The target is a lipocalin-like domain-containing protein from Flavobacteriaceae.

Target sequence: MKNFLCFLGLLIGVNVSLFAQNVKLTESEVATVLSKQWEIEFGMMGSEKIVQMPGAKDFDLLFKENGSLAIIEDDGTVRTGFWKYQPEDKYIELSVDGKITSRITSLNNSKLLLILVSGKSESTRLPNVEIHFKPL

Starting minibinder sequence: QEEAAKVIFAVIEIFSQFAEDAGIDPEQFFRFKDRLARVLARLARRGNPINVFKVLFEYQLFRNDGGDDPDALDAFLEAFEEEEEE

Predicted complex (target, then binder):
């Protein structure tokens, strides 16, 4: 197996986003800004943009102020989860079926940056995969 | 088409890096990688577009249920294949 630095250097070269957690809003501001429907704009693996297959059917994320999350498939199927803002750690944690799946590490009225993680352990993180969302 | 091949390659490389970081048995992972690549290629040839973000997101959910177990990787692939075939 090639070491992960060689593969990341070949496809991506970003290590900053793995450790940068940059939601700087108050709890009330997060609830207001986040509570809308977001669609996938693009994904990154390091510095390389992830190319989607033509006709790929994206899911949307719908957040509500009460801490609930809906993952909406293009056929209308909905999977539910929860979000929780961690202001000391400067991220929003997403969970499905009681298990942490991802963190929002950057958020404003027009952009949402999500990384795929499980729990707080860096060893369980998908390396350098970022998904960028925009408001629907 | 060339875009589909790039997508499949990217997914395989992500999983390769993940398996290395998680310390998954190399023999187990080689079989998984090979099978995953074939499944994705088959779906793409049938005109079933692969959504990379869905694959990664579903794997993350599956991993949280014990996905560092070798049998869990095979189970993920079986479930993923079945769902996409309908």
């Amino acid at each position: 197996m090639k070491n992960f630095l060689c593969f990341l250097g070949l496809l991506i070269g970003v290590n900053v986003s793995l450790f940068a957690q940059n939601v700087k809003l108050t709890e009330s501001e997060v609830a207001t800004v986040l509570s809308k429907q977001w669609e996938i704009e693009f994904g990154m693996m390091g510095s390389e943009k992830i190319v989607q297959m033509p006709g790929a059917k994206d899911f949307d994320l719908l957040f509500k102020e009460n801490g609930s999350l809906a993952i909406i498939e293009d056929d209308g199927t909905v999977r539910t989860g929860f979000w929780k803002y961690q202001p000391e750690d400067k991220y929003i944690e997403l969970s499905v079926d009681g298990k942490i799946t991802s963190r929002i590490t950057s958020l404003n009225n027009s952009k949402l940056l999500l990384i795929l993680v499980s729990g707080k352990s860096e060893s369980t993180r998908l390396p350098n995969v970022e998904i960028h969302f925009k408001p629907l | 088409q060339e875009e589909a091949a790039k997508v499949i390659f990217a997914v395989i490389e992500i999983f390769s890096q993940f398996a290395e970081d998680a310390g998954i048995d190399p023999e187990q992972f080689f079989r998984f990688k090979d099978r995953l690549a074939r499944v994705l290629a088959r779906l793409a040839r049938r005109g079933n577009p692969i959504n990379v973000f869905k694959v990664l997101f579903e794997y993350q959910l599956f991993r949280n249920d014990g996905g560092d177990d070798p049998d869990a990787l095979d189970a993920f692939l079986e479930a993923f294949e079945e769902e996409e075939e309908e």

Everything said here about structure and binding comes from computational prediction, not from measurement.

## Trial 1: positions 13 and 21

The binder mutations E13->R and D21->E, both in helix 1, are predicted to strengthen binding. E13 has no stable contact with the target, whereas R13 lies against target M45 and forms a salt bridge with target E48. The longer E21 rests on target P127, which D21 only grazes. Either mutation could account for the gain. This variant replaces the starting design as the template, the best design so far and the basis for further mutations.

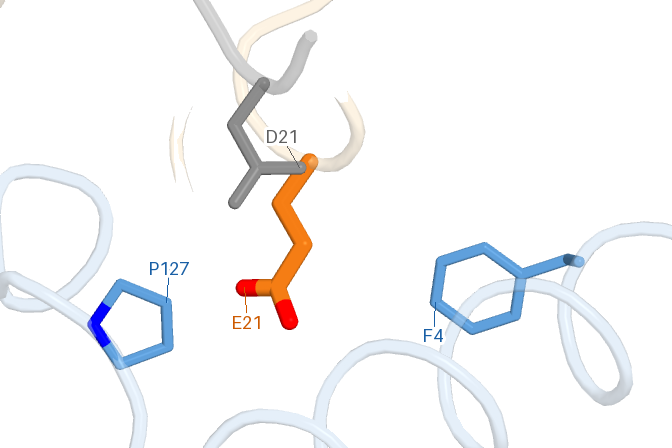
D21->E near target F4 and P127, with the old side chain in gray, the new one in orange and target residues in blue. Throughout, dashed lines are the polar contacts of just the one model drawn; the discussion ignores those that don't recur across predictions.

## Trial 2: positions 49 and 57

Together, P49->L and F57->M are predicted to be strongly deleterious. In the template, the binder's loop residue P49 sits against target G55 and A56, and F57 in helix 3 meets target F59 and I71. The variant cannot be placed reliably, so its contacts are unknown. Losing either proline's rigidity or the aromatic ring may be responsible. The template stays.

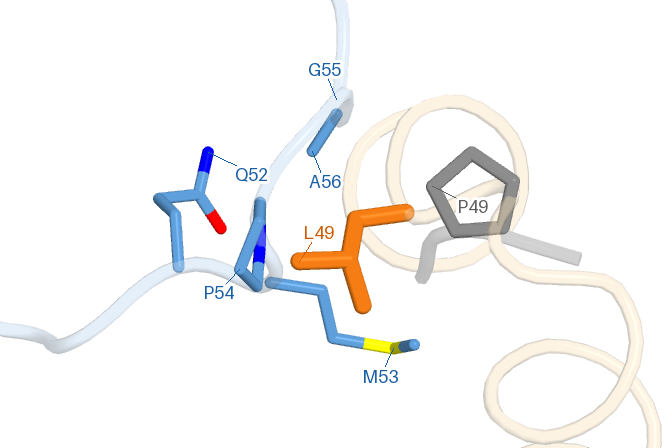
P49->L, with the variant overlaid on the earlier pose, beside target Q52, M53, P54, G55 and A56.

## Trial 3: positions 59 and 60

Y59->I with Q60->G is predicted to weaken binding sharply. Binder Y59 only brushes target L126, but Q60 lies against target T101 and L116 and hydrogen-bonds to the backbone of target T101 and V117. Glycine has no side chain to do this and tends to destabilize helices, a plausible cause, though I59 may contribute. No dependable pose emerges, and both mutations are dropped.

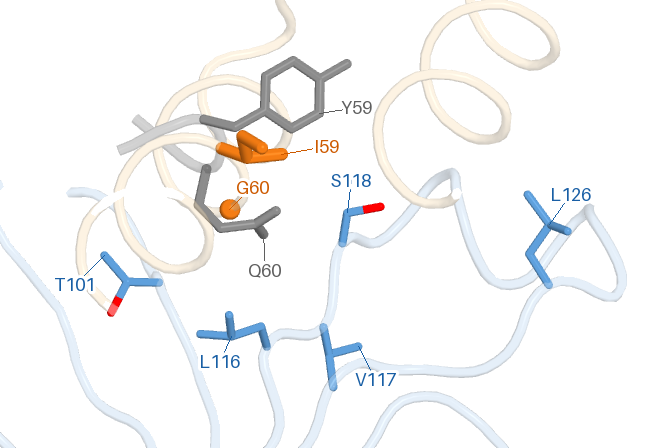
Q60->G and Y59->I with target T101, L116, V117, S118 and L126.

## Trial 4: position 53

F53->W is predicted to be deleterious. Binder F53, in helix 3, occupies a largely hydrophobic site formed by target I40, G43, I50, Q52 and I131. Tryptophan keeps most of these partners, trading target Q52 for target F59, but binder N51 loses its hydrogen bond to target D58 and binder R63 leaves target S118. The larger ring may nudge the binder out of position. The template keeps F53.

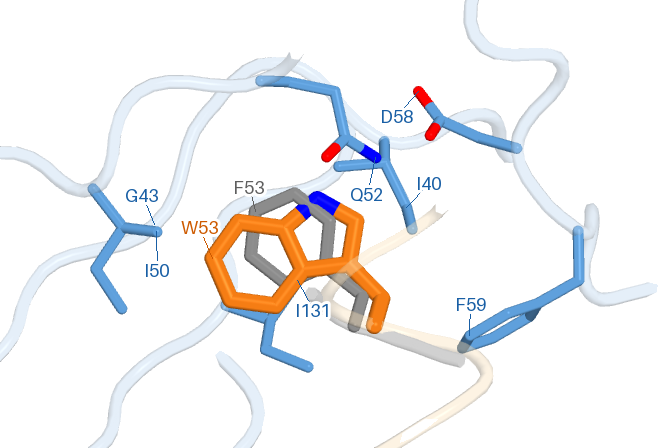
F53->W among target I40, G43, I50, Q52, D58, F59 and I131.

## Trial 5: position 4

A4->F, near the start of helix 1, is predicted to weaken binding. The ring touches target M53, as alanine already does. Elsewhere, binder V7 loses target Q52, and binder N51 gives up hydrogen bonds to target D58 and the K57 backbone while gaining one to target D74. The extra bulk seems to disturb neighboring contacts without finding a new partner, and it is not kept.

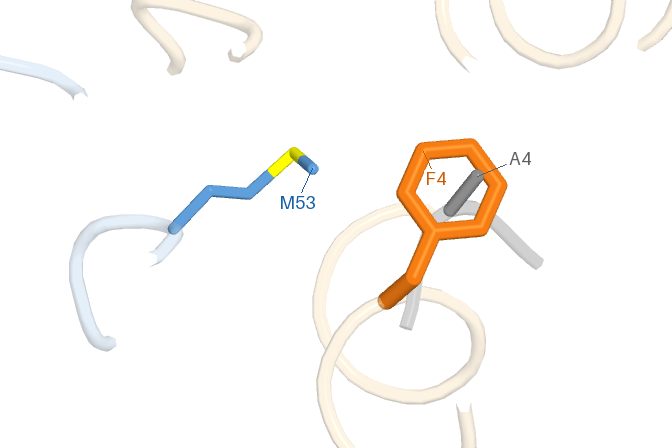
A4->F next to target M53.

## Trial 6: position 4

The mutation A4->R is predicted to be deleterious. Arginine also reaches only target M53 and finds no salt bridge. Binder Q17 picks up target P127, while binder R63 loses target S118. These distant shifts explain little, but the two substitutions suggest that a small residue suits position 4. Alanine remains.

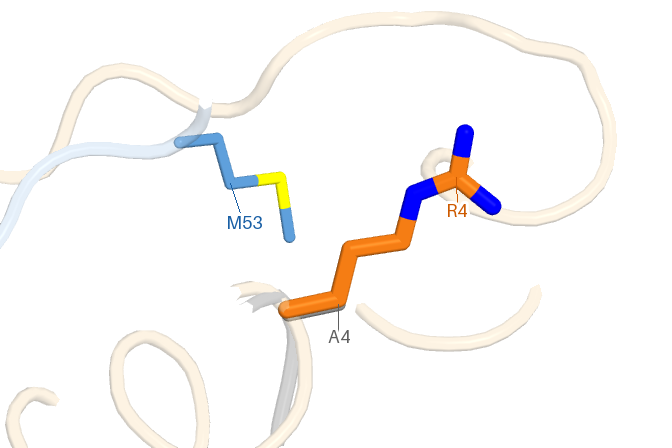
A4->R next to target M53.

## Trial 7: positions 53 and 59

Combining F53->Y and Y59->V is predicted to weaken binding greatly, and leaves the pose uncertain. Tyrosine would bring a hydroxyl into the nonpolar site around target I40, I50 and I131. Valine, a poor helix former, replaces a binder ring that lightly touches target L126. Either could be costly, and neither is carried forward.

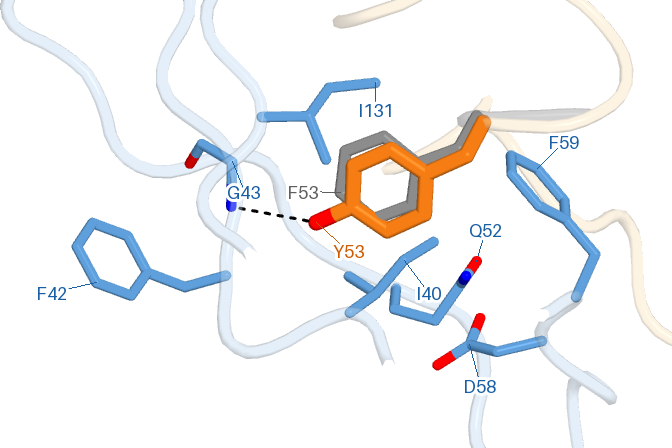
F53->Y with target I40, F42, G43, Q52, D58, F59 and I131.

## Trial 8: positions 53 and 56

The pair F53->L and L56->R is predicted to be highly deleterious. With no trustworthy model of the complex, the reasons are inferred from the template. Leucine would fill less of the space between target I40, I50 and I131, and arginine would put a charge where binder L56 meets the hydrophobic target L116. The template is unchanged.

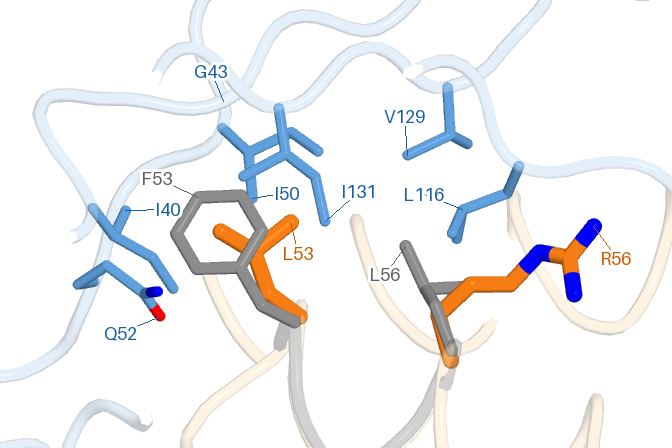
F53->L and L56->R with target I40, G43, I50, Q52, L116, V129 and I131.

## Trial 9: positions 53 and 65

F53->W together with D65->N is predicted to weaken binding. The binder's loop residue D65 has only marginal contact with target S118 and G119, and the variant's placement is too uncertain to show new contacts. Tryptophan alone is already unfavorable in trial 4. Removing the charge at 65 does not rescue it, and the pair is set aside.

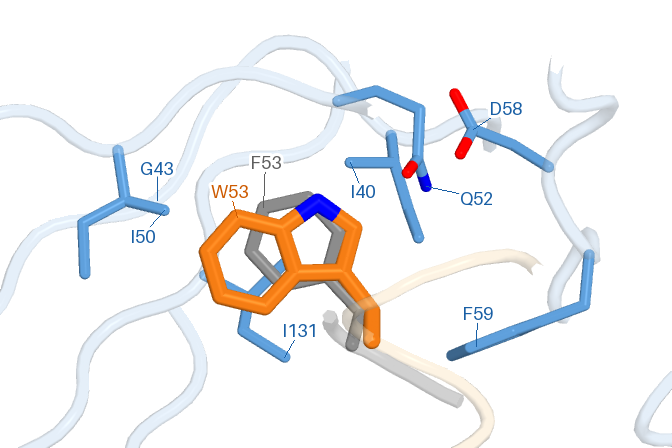
F53->W surrounded by target I40, G43, I50, Q52, D58, F59 and I131.

## Trial 10: position 61

L61->E, in helix 3, is predicted to be deleterious. Binder L61 rests on target V96, and its backbone hydrogen-bonds to target K99. Glutamate exchanges these for a salt bridge with target R79, while binder L56 loses target L116 and binder F57 shifts from target I71 to L116. The charge pair apparently does not repay the lost hydrophobic contact, so leucine stays.

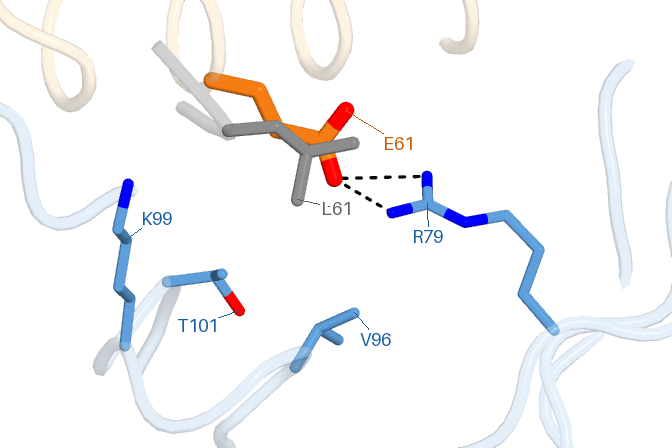
L61->E near target R79, V96, K99 and T101.

## Trial 11: positions 49 and 53

Introducing P49->I and F53->L is predicted to weaken binding severely. The variant has no well-defined position on the target. Both new residues are hydrophobic, so shape may matter here: the binder loses the proline ring against target G55 and A56 and the flat aromatic ring near target I40 and I131. Their effects cannot be separated, and the template is retained.

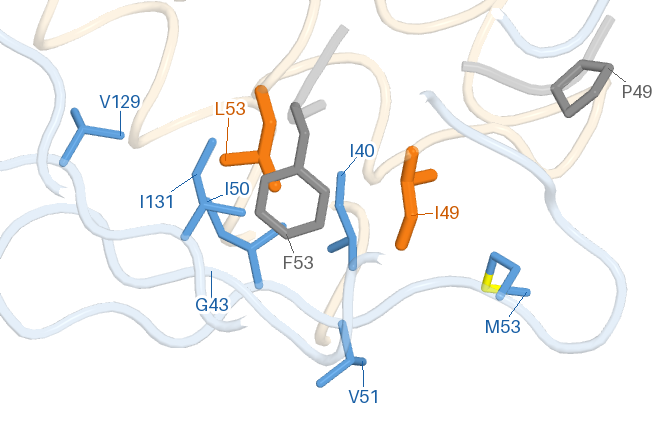
F53->L and P49->I with target I40, G43, I50, V51, M53, V129 and I131.

## Trial 12: positions 10 and 80

A10->I and F80->L are together predicted to be strongly beneficial. Binder A10, in helix 1, makes no lasting contact, whereas isoleucine reaches the hydrophobic target residues I50 and V51. Binder A44 and P49 also gain target M53, and binder Q17 gains target P127. Position 80, in helix 4, has no stable target contact with either residue. I10 is the more visible explanation, but an effect of L80 on the binder's fold cannot be excluded. This variant becomes the template.

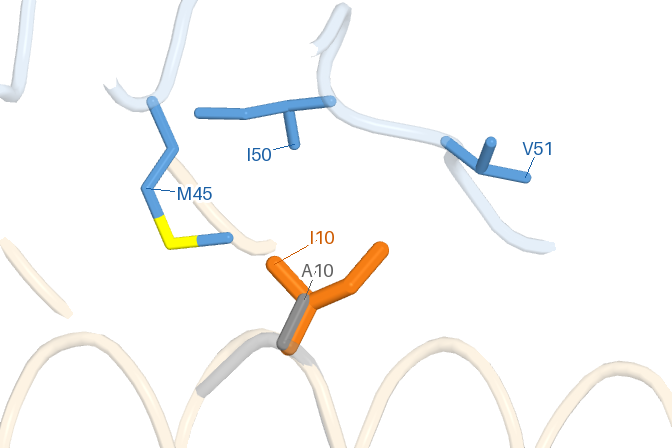
A10->I beside target M45, I50 and V51.

## Trial 13: positions 13 and 61

R13->I paired with L61->Q is predicted to be very deleterious, and no reliable pose is found. Isoleucine cannot form binder R13's salt bridge with target E48, and glutamine puts a polar group where binder L61 meets target V96. Both losses are plausible causes, and the mutations are discarded.

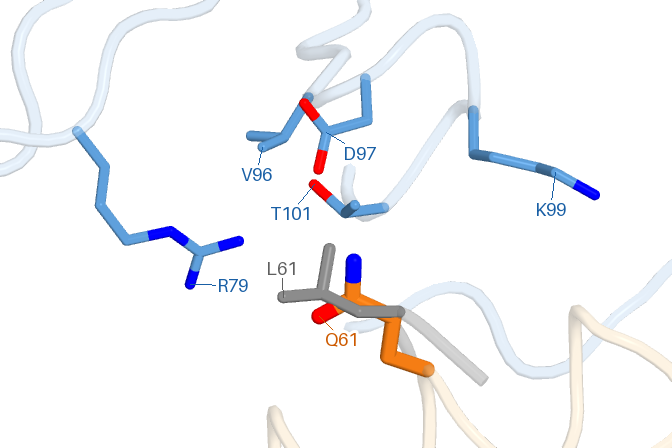
L61->Q near target R79, V96, D97, K99 and T101.

## Trial 14: positions 56 and 66

L56->D with G66->E is predicted to weaken binding substantially. Binder L56 now lies against target L116, L126 and V129, and the short, charged aspartate keeps only L116. Binder E66 just grazes target K120, where glycine has no stable contact. In helix 1, binder I10 loses target V51, and Q17 moves from target P127 and N128 to L126. A charge on a hydrophobic patch is the likelier problem, though it is not tested alone. The template stands.

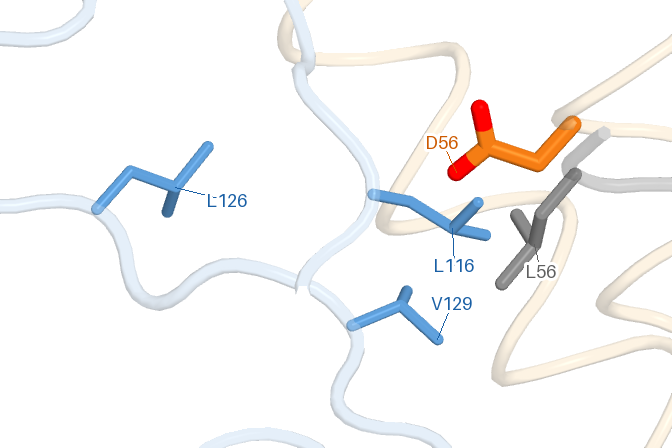
L56->D facing target L116, L126 and V129.

## Trial 15: positions 14 and 51

The mutations I14->W and N51->L are predicted to be strongly deleterious. Binder I14 fits against target M45 and V129, where tryptophan may be too large. Binder N51 hydrogen-bonds to target Q52, D58 and the K57 backbone, which a leucine side chain cannot do. The model is too uncertain to test either explanation, and neither mutation is adopted.

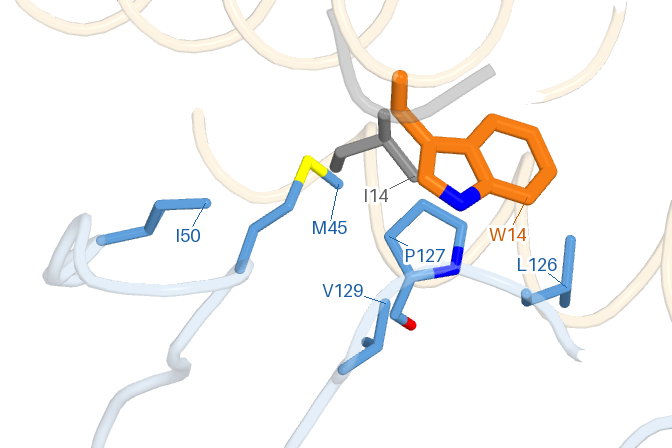
I14->W with target M45, I50, L126, P127 and V129.

## Trial 16: positions 13 and 14

R13->Y plus I14->M is predicted to weaken binding by a wide margin, with no credible pose. Tyrosine removes the positive charge that pairs with target E48. Methionine stays hydrophobic but may fit target M45 and V129 less snugly than branched isoleucine. Which matters more is unresolved, and the template keeps R13 and I14.

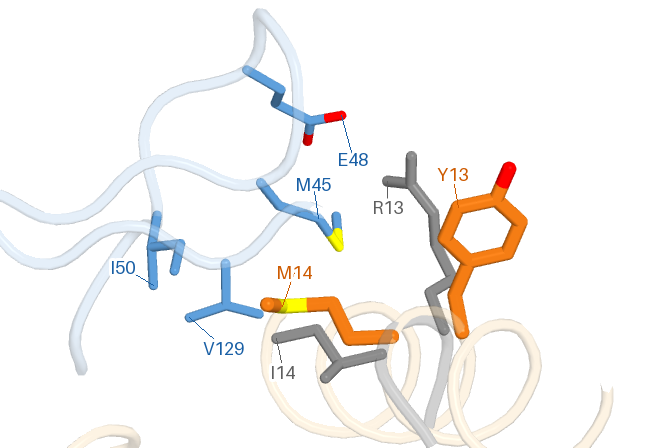
I14->M and R13->Y, with the variant overlaid on the earlier pose, near target M45, E48, I50 and V129.

## Trial 17: position 59

Y59->F is predicted to strengthen binding. Both rings lie against target L126. Elsewhere, binder K54 gains contact with target D58 and binder L61 with target R79, while binder F57 loses target V96. Removing the hydroxyl may suit the nonpolar neighbor, although the contacts do not clearly explain the gain. The variant is the new template.

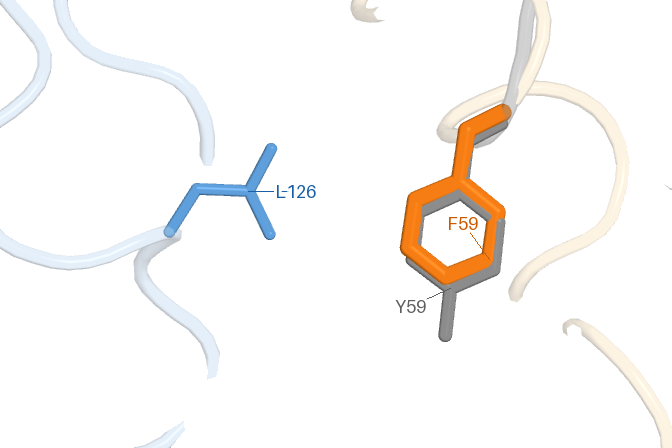
Y59->F against target L126.

## Trial 18: position 17

Q17->H, in helix 1, is predicted to be highly deleterious. Binder Q17 rests on target P127 and hydrogen-bonds to target N128, and histidine keeps only the P127 contact. Binder E21, K54 and Q60 also lose contact with target P127, D58 and L126, respectively. Glutamine's flexible amide probably reaches N128 in a way the rigid ring cannot. It stays in the template.

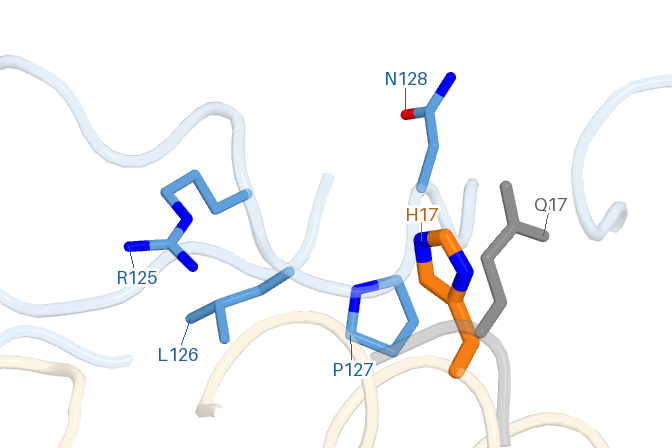
Q17->H beside target R125, L126, P127 and N128.

## Trial 19: positions 17 and 61

Applied together, Q17->H and L61->E are predicted to weaken binding greatly. Binder H17 again lacks the hydrogen bond to target N128, and binder E61 again trades target V96 and K99 for a salt bridge with target R79. Another salt bridge, from binder D65 to target K99, does not make up the difference. Each mutation is also unfavorable alone, and the template is kept.

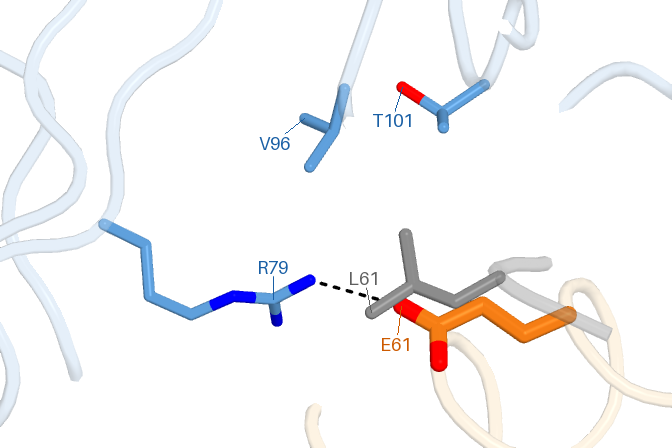
L61->E with target R79, V96 and T101.

## The resulting design

The best design is the template from trial 17, carrying A10->I, E13->R, D21->E, Y59->F and F80->L. It is predicted to bind much more strongly than the starting design, and its interface is modelled with confidence.

Final sequence: QEEAAKVIFIVIRIFSQFAEEAGIDPEQFFRFKDRLARVLARLARRGNPINVFKVLFEFQLFRNDGGDDPDALDAFLEALEEEEEE

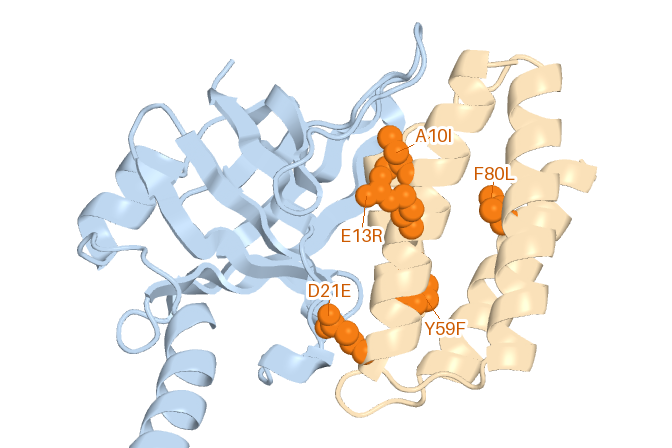
The whole final complex, with the target in pale blue, the binder in pale orange and side chains that differ from the start as orange spheres.

## What the target wants

The predictions favor a hydrophobic center on binder helix 3. Phenylalanine suits position 53, against target I40, I50 and I131, and every variant replacing it fares worse. Leucine suits position 56, on target L116, L126 and V129, and position 61, on target V96. Binder F57 covers target F59 and I71, and at binder position 59 phenylalanine is preferred to tyrosine. On helix 1, the favored design has isoleucines at 10 and 14, meeting target V51, M45 and V129, and a small residue at 4.

Around this center, the predictions favor well-placed polar side chains: binder R13 for target E48, Q17 for target N128, N51 for target Q52, K57 and D58, and Q60 for the backbone of target T101 and V117. Binder E21 reaches target P127, and binder P49 sits on the target loop at G55 and A56. Among these, only Q17 is tested by a single mutation, so the case for the others is less direct.

The predictions argue against large side chains at binder position 4, tryptophan at 53, histidine at 17, and charges at 56 or 61, even when the charge at 61 gains a salt bridge.